# Editing an antibody Fv against a PASTA domain-containing protein

A tyrosine near the C-terminus was the only aromatic residue in the site examined on the target, a PASTA domain-containing protein from Micromonosporaceae (the sequence may represent one domain). The rest of the site mixed aliphatic and small residues with several polar and charged ones. None of these binders was made or assayed, and all structures and outcomes were computed.

Target sequence: MTTTKAAAAPAKVVVPNGVGLDYQSAQDLWRAAGLHVAPATDATGAHRLPLVDANWVVVSQDLKAGTKVAADSFITATVKKYSDS

Starting Fv: VH: DVQLQESGPSLVKPSQTLSLTCSVTGDSVKRRYFSWIRKFPGNRLEYMGYVSYDGDTYYNPSLKSRISITRDTSKNQYYLDLNSVTTEDTATYYCANRRLDYWGQGTLVTVSA VL: DIVLTQSPATLSVTPGNSVSLSCRASQSITKALHWYQQKSHESPRLLIKFASKLESGIPSRFSGSGSGTDFTLSINSVETEDFGMYFCQQPLLMPYTFGGGTKLEIK

The prefixes H: and L: mark the binder's heavy and light chains, each numbered sequentially, and target residues have no prefix. Each trial was built on and compared with the baseline, the best design up to that point.

## Light-chain loops at the helix and neighboring strand

In trial 1, H:R31E + L:F50L + L:L92S was disfavored by the calculation. In the starting design, L:Phe50 lay against Asp28, Leu29 and Ala32 of the target helix, L:Leu92 rested on Pro16, and H:Arg31 only grazed Tyr82. The variant could not be placed reliably on the target. Shrinking two nonpolar contacts may have mattered, but this could not be separated from the charge reversal.

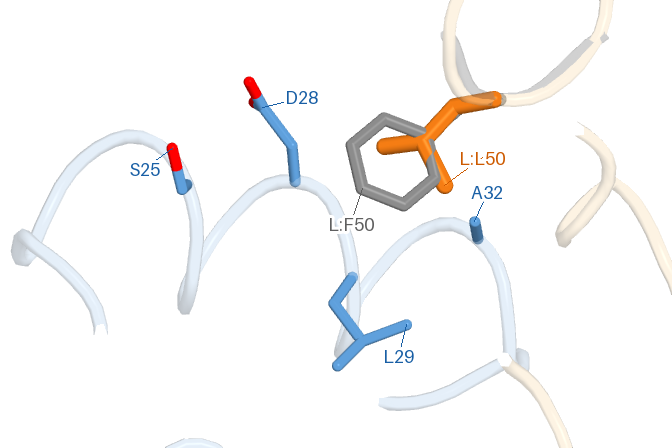
L:F50L is overlaid on the baseline pose near Asp28, Leu29 and Ala32, with the old side chain gray, the new one orange and target residues blue. In every panel, a dashed line is a polar contact in that particular model; the text counts only contacts that most of the models share.

Trial 2, H:Y53L + L:T30Y, was predicted to be beneficial and became the baseline. In CDR-L1, L:Thr30 had touched Ala33 and hydrogen-bonded to the Ala32 backbone. The longer tyrosine kept Ala33, reached Val13 and bonded to the Val14 backbone instead, suiting a strand that offers both nonpolar side chains and polar backbone groups. H:Leu53 lost its predecessor's faint contact with Val59. Elsewhere, H:Arg32 lost its hydrogen bond to Tyr82, and L:Lys31 loosened from Ala32. Neither edit was tried alone.

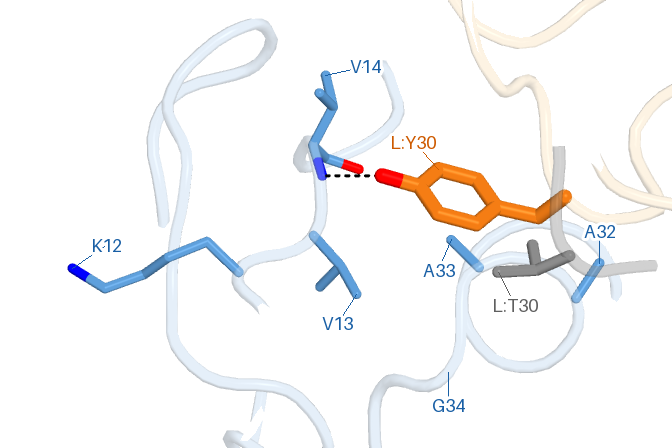
L:T30Y is shown with Val13, Val14, Ala32 and Ala33.

## CDR-H3 and CDR-L3 along the Pro16–Asp22 loop

For trial 3, H:D54L + H:R99Y + L:L92F, the predicted effect was strongly negative. The edits removed two salt bridges, H:Asp54 to Lys80 and H:Arg99 to Asp22. They also enlarged L:Leu92, which sat on Pro16 and shared a backbone hydrogen bond with Asn17. No dependable complex emerged, so lost charge pairing and crowding remained only possible causes.

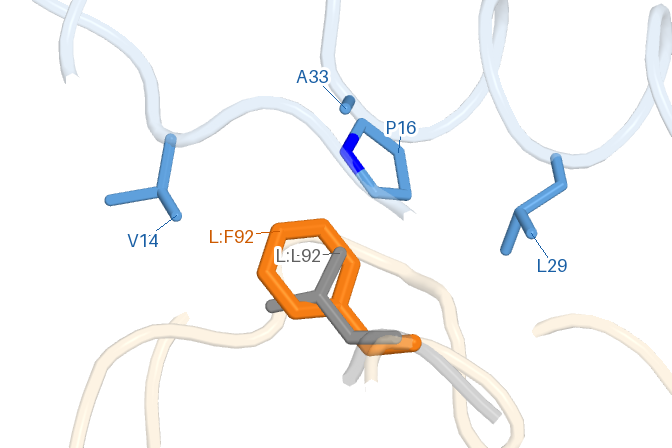
L:L92F is shown among Val14, Pro16, Leu29 and Ala33.

The calculation strongly disfavored trial 4, H:R99W + L:L93G. H:Arg99 had paired with Asp22 and hydrogen-bonded to Ser25, while L:Leu93 had covered Val14. The new contacts were uncertain. A rigid indole may have fitted poorly at this polar spot, and glycine offered no side chain to Val14.

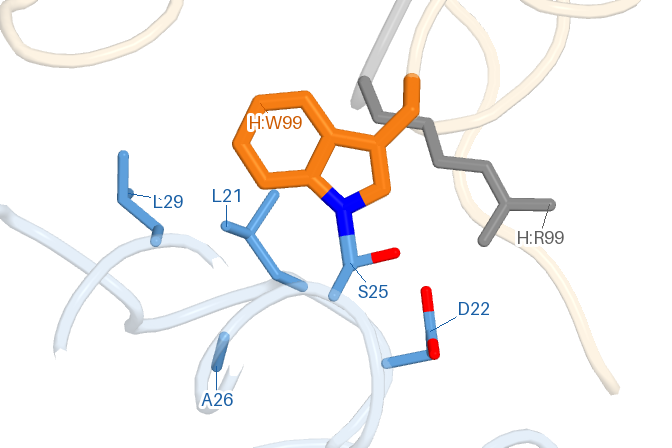
H:R99W is shown beside Leu21, Asp22 and Ser25.

Trial 5, H:R31L + L:Y30K + L:P91A, was predicted to be highly deleterious. Besides changing the peripheral H:Arg31, it removed the ring that lay on Val13 and Ala33 and the proline that met Leu29. Lysine and alanine are more flexible than the residues they replaced, which might explain why no clear binding orientation was found.

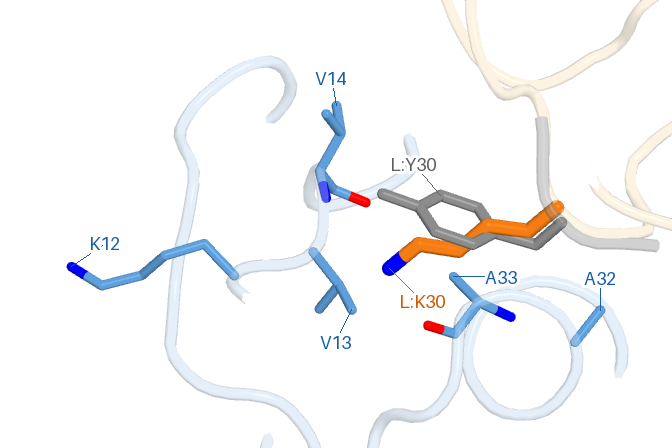
L:Y30K is overlaid on the baseline pose near Val13, Val14 and Ala33.

In trial 6, H:R98G + L:F50S + L:L93H had a large negative predicted effect. H:Arg98 had stretched over Gly20 and Leu21 and hydrogen-bonded to the backbone of Asn17 and Val19, all with a side chain that glycine lacks. The other edits took the L:Phe50 ring off the helix and replaced the leucine on Val14 with a more polar residue. The variant's placement was unresolved, plausibly because three patches lost nonpolar cover together.

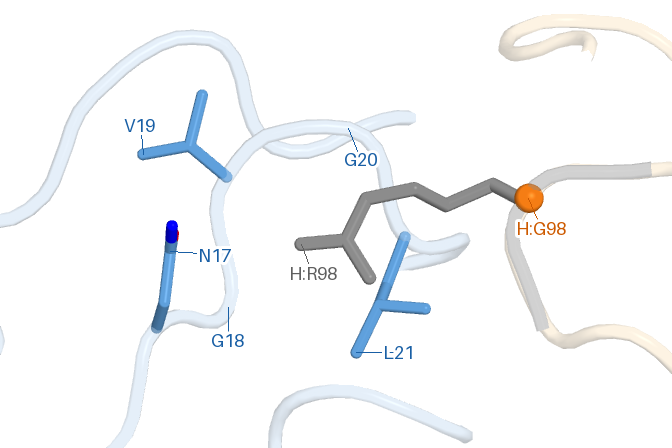
H:R98G is overlaid on the baseline pose along Asn17, Val19, Gly20 and Leu21.

Trial 7, H:R31S + H:R99Y + L:P91R, was heavily disfavored by the calculation. H:Arg31 had little contact to lose, but H:Tyr99 could not replace the salt bridge to Asp22, and L:Arg91 put a long, charged side chain where proline had met the nonpolar Leu29. Without a trustworthy model of the complex, the cause could not be assigned.

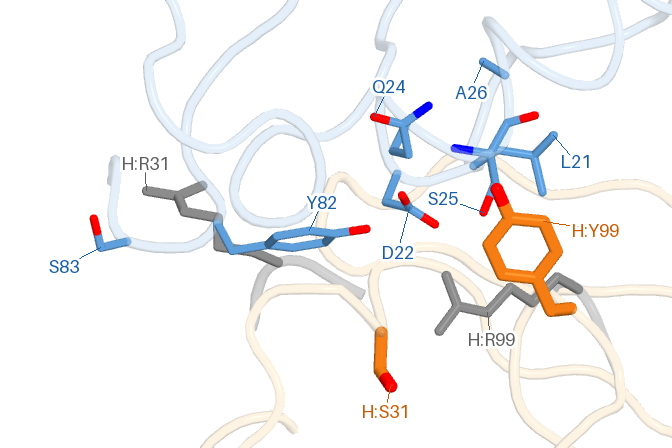
H:R99Y + H:R31S is overlaid on the baseline pose with Asp22, Ser25 and Tyr82.

Trial 8, L:L93V + L:Y96W, was predicted to be neutral, and the baseline was retained. Valine preserved the contact with Val14, suggesting that a smaller aliphatic residue sufficed there. L:Tyr96 had brushed Leu21, and tryptophan merely brushed Asn17. L:Tyr30 gained a hydrogen bond to the Lys12 backbone and L:Met94 met Asn17, perhaps offsetting the loss of the salt bridge from H:Arg99 to Asp22.

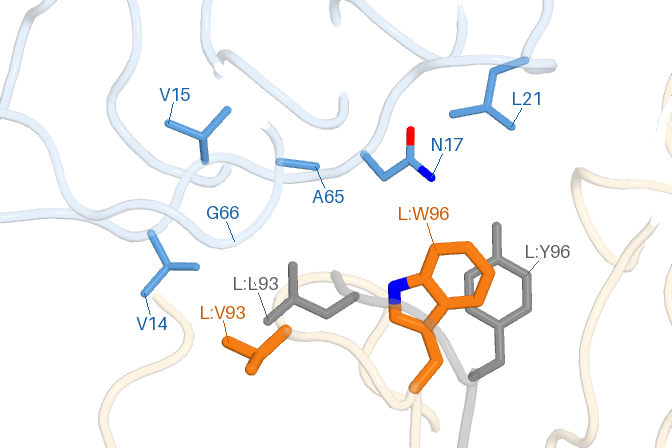
L:L93V + L:Y96W is shown with Val14, Asn17 and Leu21.

## CDR-H1 and CDR-L1 at Tyr82 and Val13

The predicted effect of trial 9, H:R31L + H:R32Y + L:Y30D, was sharply negative. Of the two arginines, only H:Arg32 had leaned substantially on Tyr82. In the light chain, a short, charged aspartate seemed unlikely to cover Val13 and Ala33 as tyrosine had. The complex was too uncertain to show whether H:Tyr32 could stack against Tyr82.

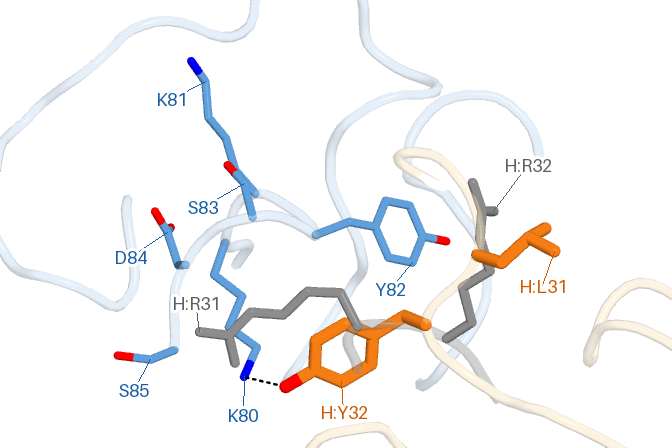
H:R32Y + H:R31L is shown near Tyr82, Ser83 and Asp84.

In trial 10, H:R31F + H:R99Y + L:Y30H was strongly disfavored by the calculation. Rings replaced the arginines near Tyr82 and Asp22, and no settled orientation resulted. Histidine kept a ring in CDR-L1, but being shorter and more polar than tyrosine, it may have failed to cover Ala33 while reaching the Val14 backbone.

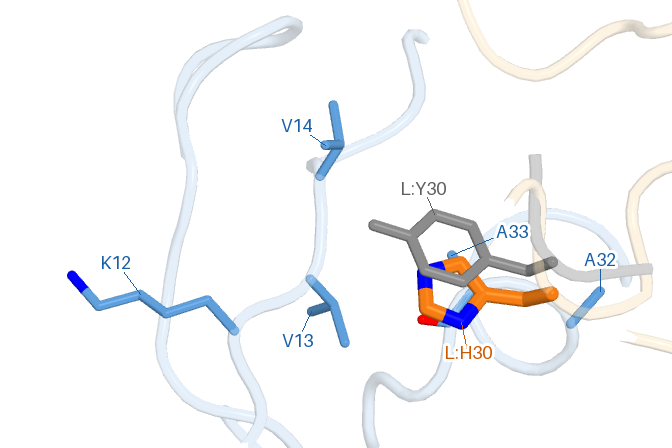
L:Y30H is shown beside Val13, Val14 and Ala33.

## Heavy-chain loops over Val19, Gly20 and Leu21

Trial 11, H:R31W + H:R32F + H:R98W, was predicted to be severely deleterious. Aromatic residues replaced both arginines near Tyr82 and the one bonded to the backbone of Asn17 and Val19. Their contacts could not be established, although so much rigid bulk may have been hard to accommodate.

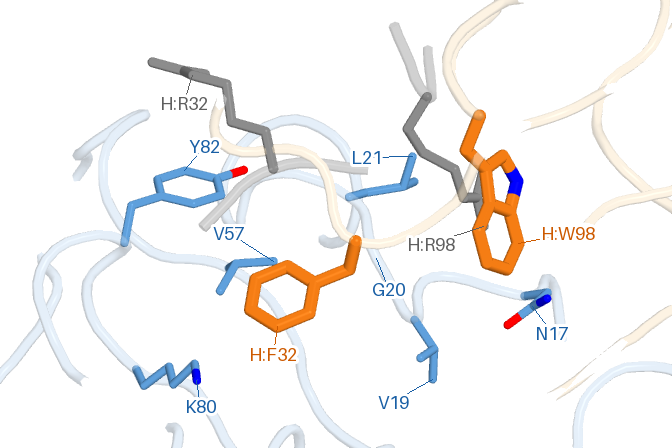
H:R98W + H:R32F is shown with Val19, Gly20, Leu21 and Tyr82.

Trial 12, H:Y33F + H:R98F + L:K31I, was strongly favored by the calculation, and all three edits entered the baseline. H:Phe98 gave up arginine's hydrogen bonds but lay across Val19, Gly20 and Leu21. H:Phe33 covered Val19 and Gly20, where tyrosine had covered Gly20 and Val57. Because glycine leaves the backbone exposed, this stretch plausibly made a good seat for flat, nonpolar rings. L:Ile31 settled onto Ala32, which lysine had only skimmed.

Elsewhere, H:Leu53 reached Val59, L:Phe50 met Ser25, and L:Tyr30 exchanged Val13 for Ala32. H:Arg99 lost its bonds to Asp22 and Ser25, so these appeared dispensable in this setting. The gain could be credited only to the combination.

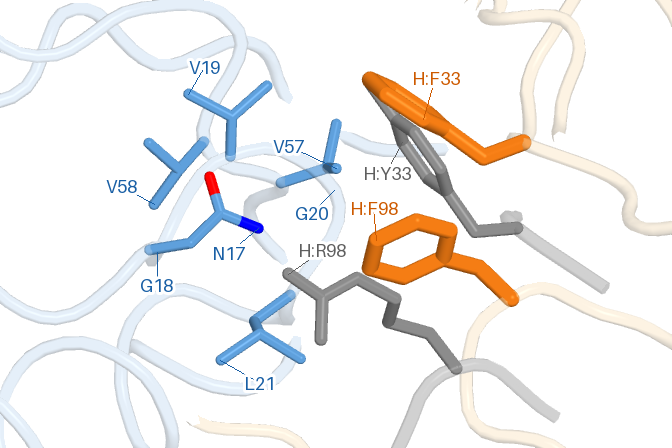
H:R98F + H:Y33F is shown with Val19, Gly20, Leu21 and Val57.

For trial 13, H:F33R + L:I31G + L:Y96S, the predicted effect was large and negative. It placed a charge where H:Phe33 had covered Val19 and Gly20, deleted the side chain on Ala32, and shortened a tyrosine lying loosely near Asn17 and Leu21. No reliable arrangement was obtained, consistent with a need for nonpolar packing at the first two patches.

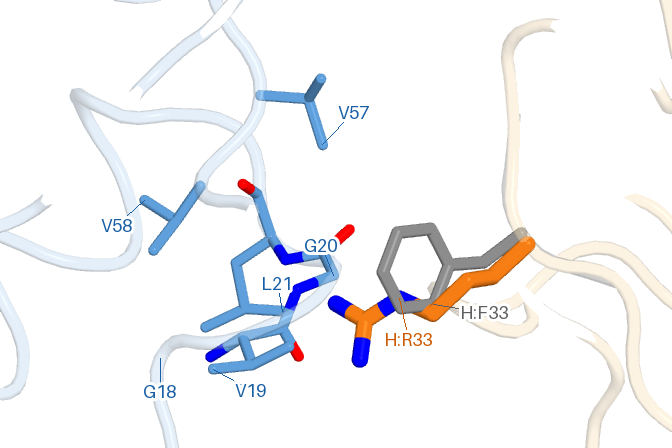
H:F33R is overlaid on the baseline pose near Val19, Gly20 and Val57.

## CDR-L3 and the interface margins

The calculation strongly disfavored trial 14, H:R31I + L:L92Y + L:L93F. In this baseline, L:Leu92 fitted against Pro16 and Leu29 with its backbone bonded to Asn17, and L:Leu93 lay on Ala65 and Gly66. H:Arg31 only skirted Tyr82, Ser83 and Asp84. The variant's geometry was undetermined, but adjacent aromatic residues may have crowded CDR-L3 away from the target.

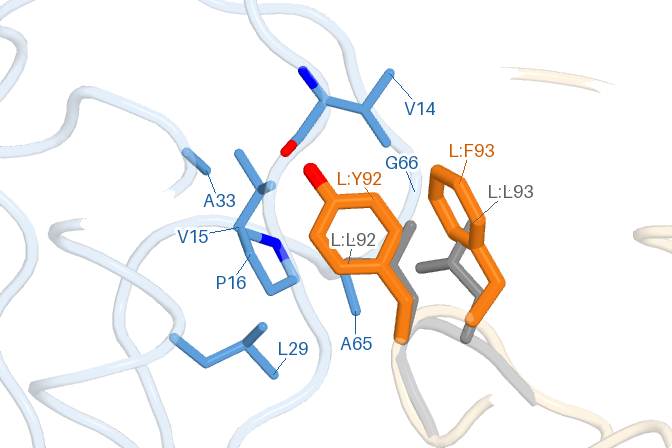
L:L92Y + L:L93F is overlaid on the baseline pose with Pro16, Leu29, Ala65 and Gly66.

Trial 15, H:R99Q + H:D101A + L:I29L, was predicted to be beneficial and was carried forward. H:Arg99 had by then only a marginal contact with Asp22, and glutamine lightly touched Gly20, Leu21, Asp22 and Tyr82. Neither H:Asp101 nor H:Ala101 engaged the target consistently. L:Leu29, unlike isoleucine, just reached the target's Leu29, and H:Phe33 gained contact with Val57. These small changes did not clearly explain the outcome.

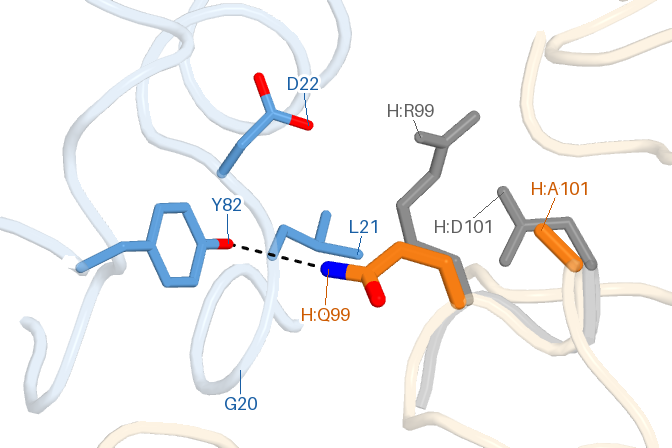
H:R99Q + H:D101A is shown with Gly20, Leu21, Asp22 and Tyr82.

In trial 16, H:R32F + L:P91Y + L:L92Q was predicted to be highly deleterious. It replaced the arginine on Tyr82, enlarged a proline that lightly touched Asn17 and Leu29, and made the partner of Pro16 polar. The complex was poorly defined, possibly because CDR-L3 lost both its shape and a nonpolar contact.

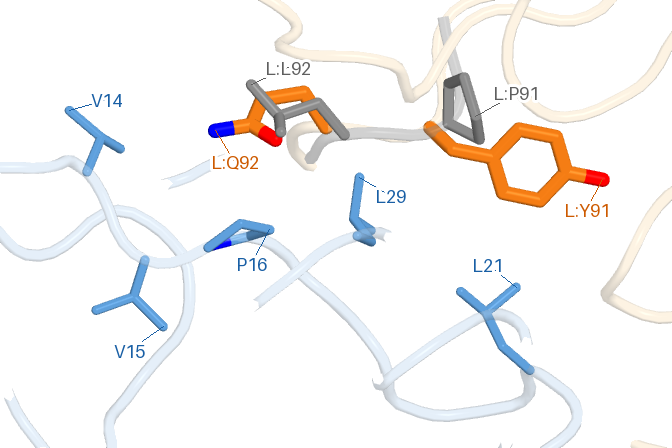
L:L92Q + L:P91Y is shown near Pro16, Leu21 and Leu29.

## The whole interface

The best design came from trial 15 and was strongly favored by the calculation over the start, with a confidently modelled interface. It carried H:Y33F + H:Y53L + H:R98F + H:R99Q + H:D101A + L:I29L + L:T30Y + L:K31I.

Final Fv: VH: DVQLQESGPSLVKPSQTLSLTCSVTGDSVKRRFFSWIRKFPGNRLEYMGYVSLDGDTYYNPSLKSRISITRDTSKNQYYLDLNSVTTEDTATYYCANFQLAYWGQGTLVTVSA VL: DIVLTQSPATLSVTPGNSVSLSCRASQSLYIALHWYQQKSHESPRLLIKFASKLESGIPSRFSGSGSGTDFTLSINSVETEDFGMYFCQQPLLMPYTFGGGTKLEIK

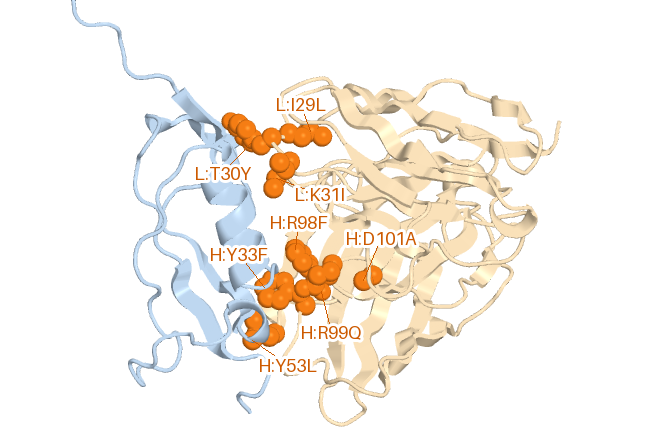
The final complex is shown with the target pale blue, the binder pale orange and side chains that differ from the start as orange spheres.

Because every trial combined edits, the preferences of single positions remained inferences. In the heavy chain, the predictions favored flat, nonpolar rings over Val19, Gly20 and Leu21, supplied by H:Phe33 and H:Phe98. Beside them, the aliphatic H:Leu53 met Val59 and Lys80, and the acidic H:Asp54 paired with Lys80. H:Arg31 and H:Arg32 lay along Tyr82 to Asp84, and no combination that replaced either was favored.

In the light chain, the predictions favored a hydroxyl-bearing ring, L:Tyr30, to cover Ala32 and Ala33 and bond to the Val14 backbone. Aliphatic side chains suited the nearby patches: L:Ile31 on Ala32, L:Ala32 on Leu29, L:Leu92 on Pro16 with its backbone bond to Asn17, and L:Leu93 on Ala65 and Gly66. On the helix, L:Phe50 met Ser25 and L:Lys53 formed a salt bridge with Asp28.

The predictions argued against combinations that cut contact residues back to glycine or serine, put charges at H:33 or L:30, replaced L:Pro91, or made L:92 or L:93 aromatic or polar. Aromatic bulk was favored only selectively: phenylalanine at H:98 and glutamine at H:99 belonged to favored designs, whereas tryptophan at either position and tyrosine at H:99 appeared only in strongly disfavored ones.